Client: The site on this glyoxalase-like domain-containing protein from Lachnospiraceae is crowded with glutamates. How does a nanobody settle onto so much negative charge, when carboxylates are costly to take out of water?

The target: MYEYEEECLEVFLKKQAQILGRVEFTTKEEADAFLSDCMACVCENLEEVREYLEEAGMDAYGMSDTELLSQSELFALSGGRFLVVEG

The starting nanobody: QVQLVESGGGLVQAGGSLRLSCAASGSTVSTNYNGWYRQAPGKQRELVATISPYGKLHYADSVKGRFTISRDNAKNTVYLQMNSLKPEDTAVYYCRHRRRVGIYYEHYWGQGTQVTVSS

Consultant: It has to offer them partners or leave them solvated. The site combines an acidic helical face, including E47, E48, E51, E54 and E55, with a strand at C41–C43 and nearby loops. Numbering is sequential along each chain, not an antibody scheme. All structures and binding outcomes here are computed, not measured.

Client: In the binder's CDR2, H58 rests against target Y61. Does H58R weaken or strengthen the predicted association?

Consultant: It does neither. Arginine also lies against Y61, and the extra charge finds no salt bridge. The starting design remains the current lead.

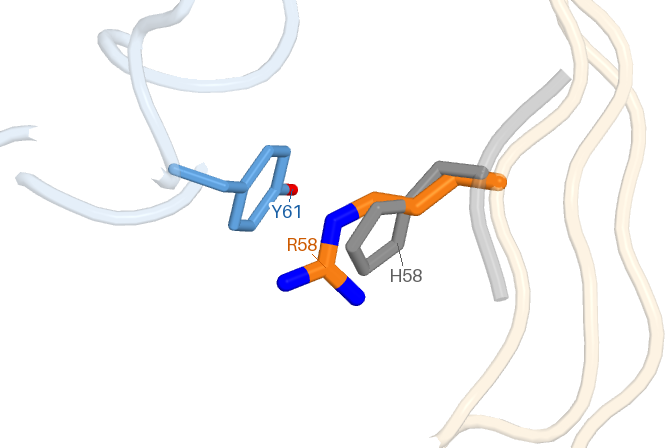
H58R beside target Y61, with the old side chain in gray, the new one in orange and target residues in blue. In every panel, a dashed line is a polar contact in that particular model; the text counts only contacts that most of the models share.

Client: In CDR3, I103 contacts target E3, Y4 and V42, pairing backbones with V42. Y104 touches V42 and E5 and hydrogen-bonds to E5. What would you anticipate from I103N/Y104R?

Consultant: A predicted improvement, and this becomes the current lead. N103 keeps the backbone pairing and adds a hydrogen bond to the backbone of E3. R104 forms salt bridges with E5 and E44, despite the target's positive R81 nearby. Polar partners probably suit this acidic corner, though this step cannot divide the credit.

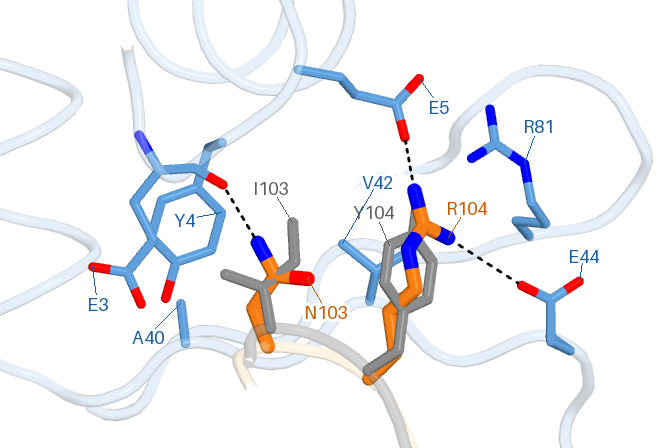
I103N/Y104R among target E3, Y4, E5, V42, E44 and R81.

Client: Y33 in CDR1 lies against target E51 and E55, while R96 in CDR3 forms salt bridges with E47 and E51. How does affinity change with Y33R/R96E?

Consultant: Predicted affinity falls sharply. R33 touches E51, but E96 has no lasting target contact. Reversing a charge that faces glutamates is a likely cause, although Y33R may contribute.

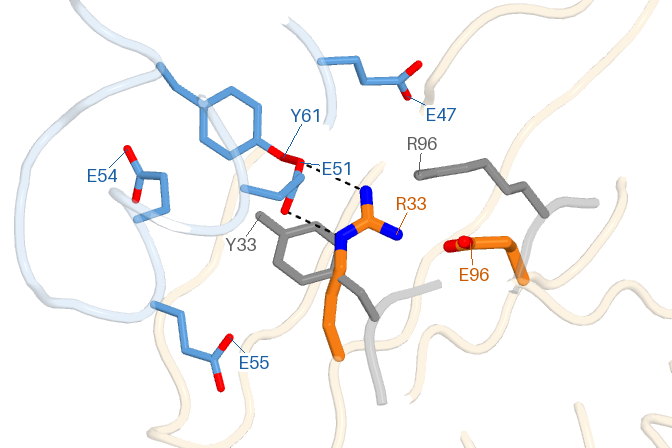
Y33R/R96E with target E47, E51, E54, E55 and Y61.

Client: Back at H58, against target Y61, compare H58I with the current lead. Which should bind more tightly?

Consultant: The current lead, by a wide predicted margin. Isoleucine still touches Y61, while binder R98 loses its packing on E51. Since arginine was tolerated, perhaps this spot prefers a flat, polar group to a branched hydrocarbon.

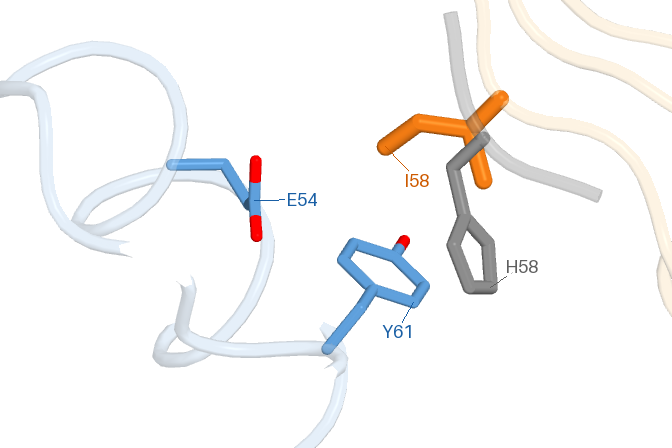
H58I near target E54 and Y61.

Client: P53 in CDR2 contacts target E55. R100 in CDR3 lies on M39 and C41 and hydrogen-bonds to the backbone of M39 and A40. Does P53S/R100F weaken or strengthen the association?

Consultant: It weakens it in the prediction. S53 gains hydrogen bonds to E55, and F100 still covers M39 and C41 but cannot bond to the backbone. Losing those bonds, or proline's rigidity, may outweigh the gain.

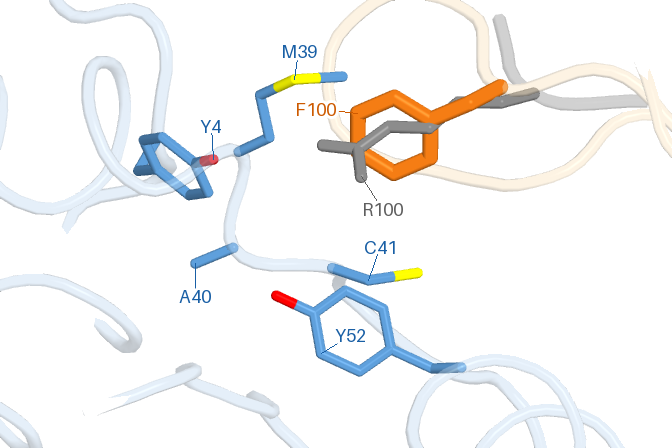
R100F with target Y4, M39, A40, C41 and Y52.

Client: R96 pairs with target E47 and E51, and R104 with E5 and E44. What do you expect from R96N/R104S?

Consultant: A steep predicted decline. The model finds no reliable binding arrangement, so there are no new contacts to interpret. Removing positive charge from separate acidic patches is a plausible cause.

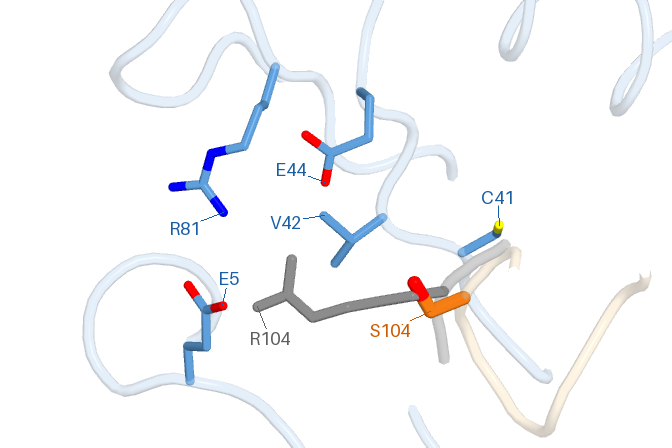
R104S with target E5, C41, V42, E44 and R81.

Client: R98 in CDR3 forms salt bridges with target E51 and E55, and N103 contacts E3, Y4 and V42. Describe the affinity change for R98P/N103S.

Consultant: Predicted affinity drops a long way, and the binder's placement becomes uncertain. Proline removes the charge and restricts the backbone, which might distort CDR3, but its effect cannot be separated from that of N103S.

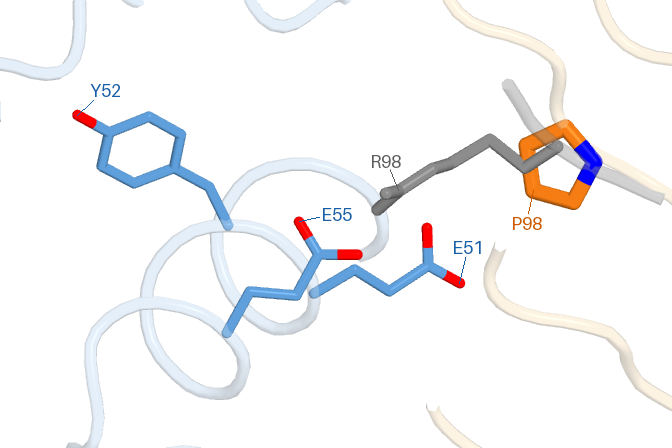
R98P, overlaid on the earlier design's pose, with target E51, Y52 and E55.

Client: P53 touches target E55, and R104 touches V42 besides pairing with E5 and E44. Which is tighter, P53R/R104F or the current lead?

Consultant: The current lead is predicted to be far tighter, and the variant has no convincing docked structure. Phenylalanine offers the glutamates no polar partner, and arginine may not fit at 53. Adding positive charge elsewhere does not appear to compensate.

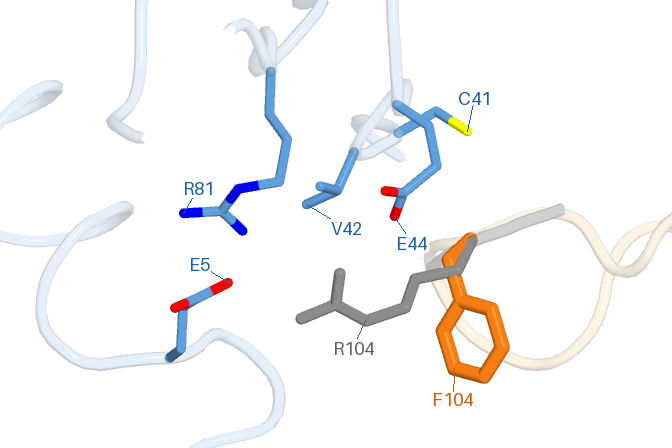
R104F with target E5, C41, V42, E44 and R81.

Client: Y33 lies against target E51 and E55. Does Y33A alone weaken or strengthen the association?

Consultant: It is predicted to strengthen it, making this the current lead. Alanine only grazes those glutamates, but binder S52 now meets E55, K56 hydrogen-bonds to the backbone of E54, and Y105 regains an earlier contact with Y52. Removing the ring may let neighbouring residues settle against the helix.

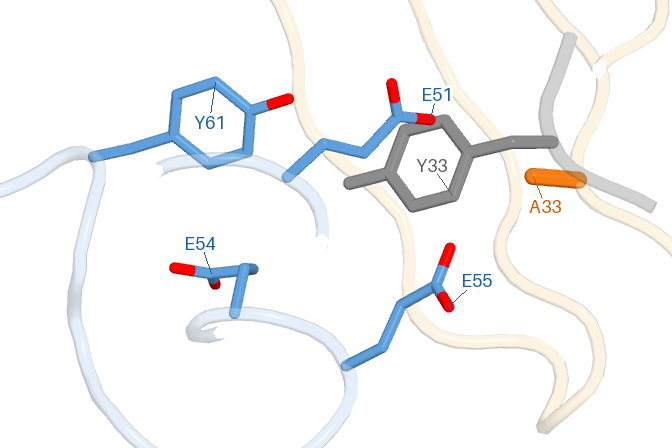
Y33A with target E51, E54, E55 and Y61.

Client: S52 in CDR2 now touches target E55. What would you anticipate from S52N?

Consultant: An improvement in predicted binding, so it joins the current lead. N52 also contacts E55. Framework Y37 gains packing on E47, while K56 loses its packing and backbone hydrogen bond at E54. The larger amide may fill the space better, but these contacts do not clearly explain the gain.

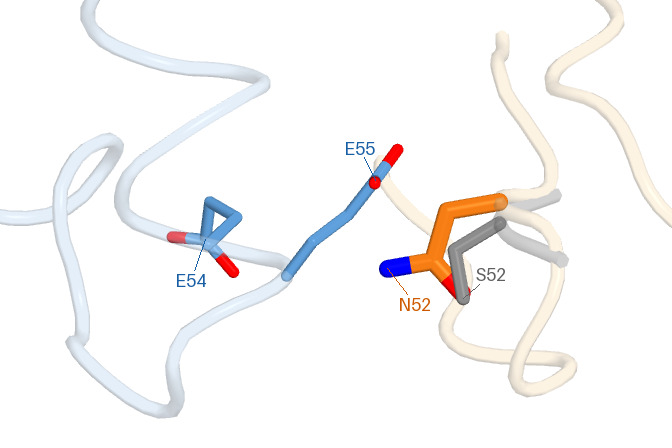
S52N beside target E54 and E55.

Client: Y105 in CDR3 sits against target C41, E48 and Y52. What happens to affinity with Y105V?

Consultant: Predicted affinity falls steeply, leaving no dependable model of the complex. Valine is probably too short to span strand and helix as tyrosine does.

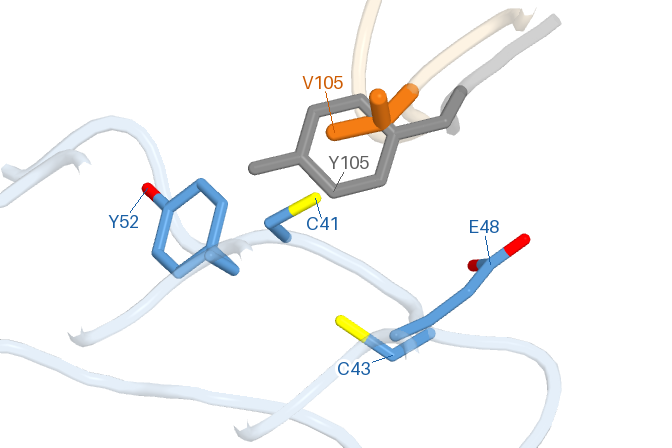
Y105V with target C41, C43, E48 and Y52.

Client: R100 covers target M39 and C41 and bonds to the backbone of M39 and A40. Which binds more tightly, R100L or the current lead?

Consultant: The current lead, according to the prediction. Leucine just brushes C41, and the backbone bonds disappear. As the phenylalanine variant also suggested, this position seems to need arginine's hydrogen-bond donors.

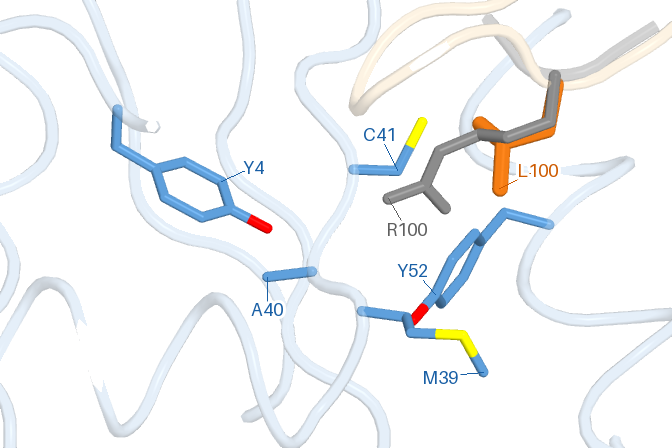
R100L with target Y4, M39, A40, C41 and Y52.

Client: H58 contacts target Y61, and Y105 contacts C41, E48 and Y52. Does H58V/Y105F weaken or strengthen the association?

Consultant: It greatly weakens the predicted association. F105 keeps the same partners and V58 touches E54 and Y61, but binder Y37 loses E47 and P53 loses E55. The isoleucine result makes another branched residue at 58 suspect, though the missing hydroxyl at 105 could also matter.

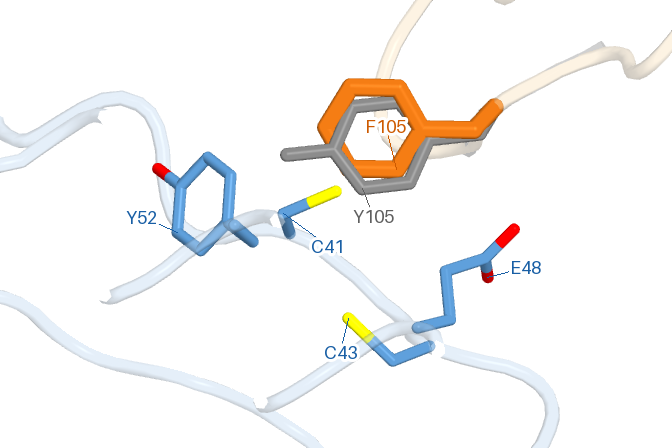
Y105F with target C41, C43, E48 and Y52.

Client: In the current lead, R104 pairs with target E5 and sits near R81. What do you expect from the reversion R104Y?

Consultant: A decline in predicted binding. Tyrosine hydrogen-bonds to E5 and touches V42, but the salt bridge is gone. This isolates position 104 and suggests that its charge is worth having, even beside R81.

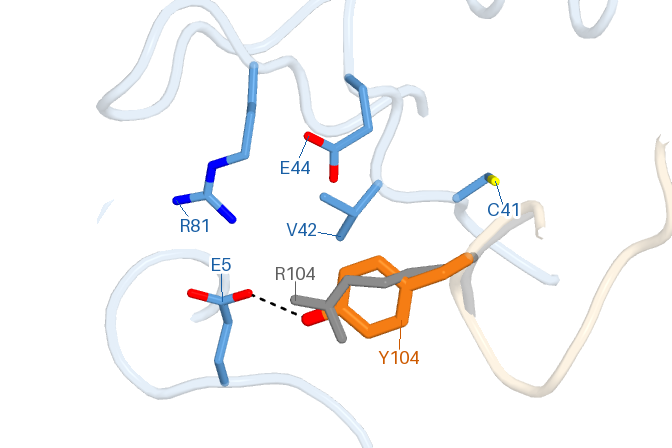
R104Y with target E5, C41, V42, E44 and R81.

Client: A33 scarcely reaches target E55. Describe the affinity change for A33P.

Consultant: Predicted affinity falls heavily. Proline makes fuller contact with E55, but binder Y54 loses that glutamate and Y37 switches its hydrogen bond from E47 to E51. The rigid ring may shift how the binder sits.

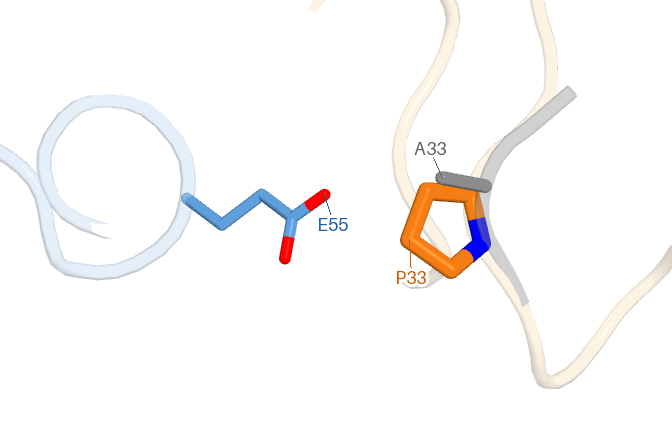
A33P beside target E55.

Client: Y54 in CDR2 rests on target E55, and H107 in CDR3 touches and hydrogen-bonds to E48. Which is tighter, Y54E/H107N or the current lead?

Consultant: The current lead is expected to be much tighter. N107 keeps the hydrogen bond but not the packing, and binder E54 has no stable contact. Repulsion from the acidic helix is plausible, though neither mutation is tested alone.

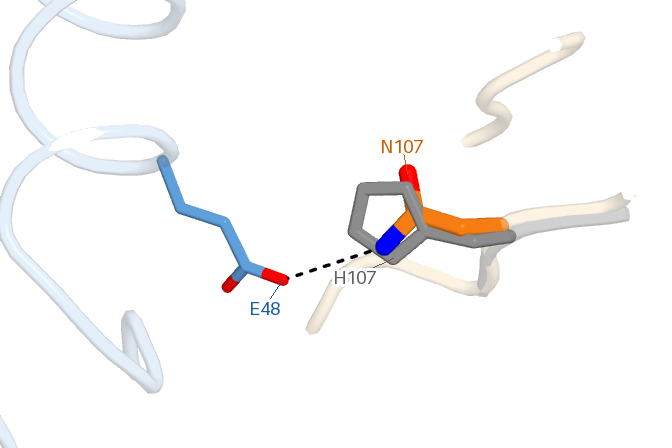
H107N beside target E48.

Client: Which design comes out best overall?

Consultant: Y33A/S52N/I103N/Y104R, which has a confidently modelled interface and is predicted to bind far better than the start.

Its sequence: QVQLVESGGGLVQAGGSLRLSCAASGSTVSTNANGWYRQAPGKQRELVATINPYGKLHYADSVKGRFTISRDNAKNTVYLQMNSLKPEDTAVYYCRHRRRVGNRYEHYWGQGTQVTVSS

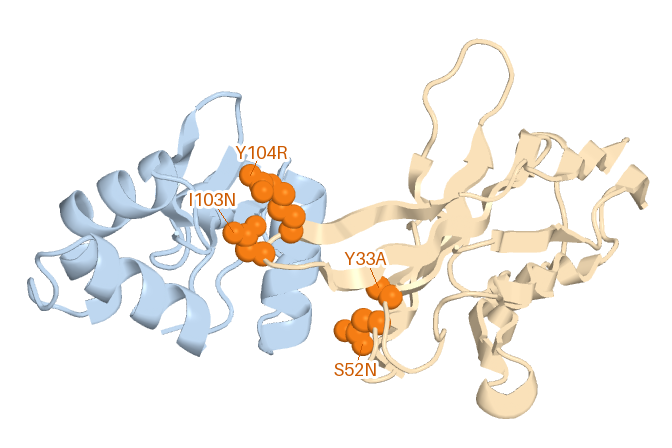
The final complex, with the target pale blue, the binder pale orange and side chains that differ from the start as orange spheres.

Client: What does this target want from a binder?

Consultant: The predictions favor well-placed positive charge: binder R96 and R98 at target E51 and E55, R104 at E5, and K56, never varied, at E54. Along the strand and its neighbouring loops, they favor R100 bonding to the M39 and A40 backbone, N103 pairing with V42, and a large aromatic residue at 105, with tyrosine the supported choice.

Against the helical face, they favor alanine at 33, asparagine at 52, and histidine or arginine at 58, while retaining binder Y37, P53, Y54 and H107. They argue against proline at 33, branched hydrocarbons at 58, a small residue at 105, and hydrophobic replacements for R100. Acidic residues facing the glutamates also look unfavorable, although that evidence comes only from paired mutations.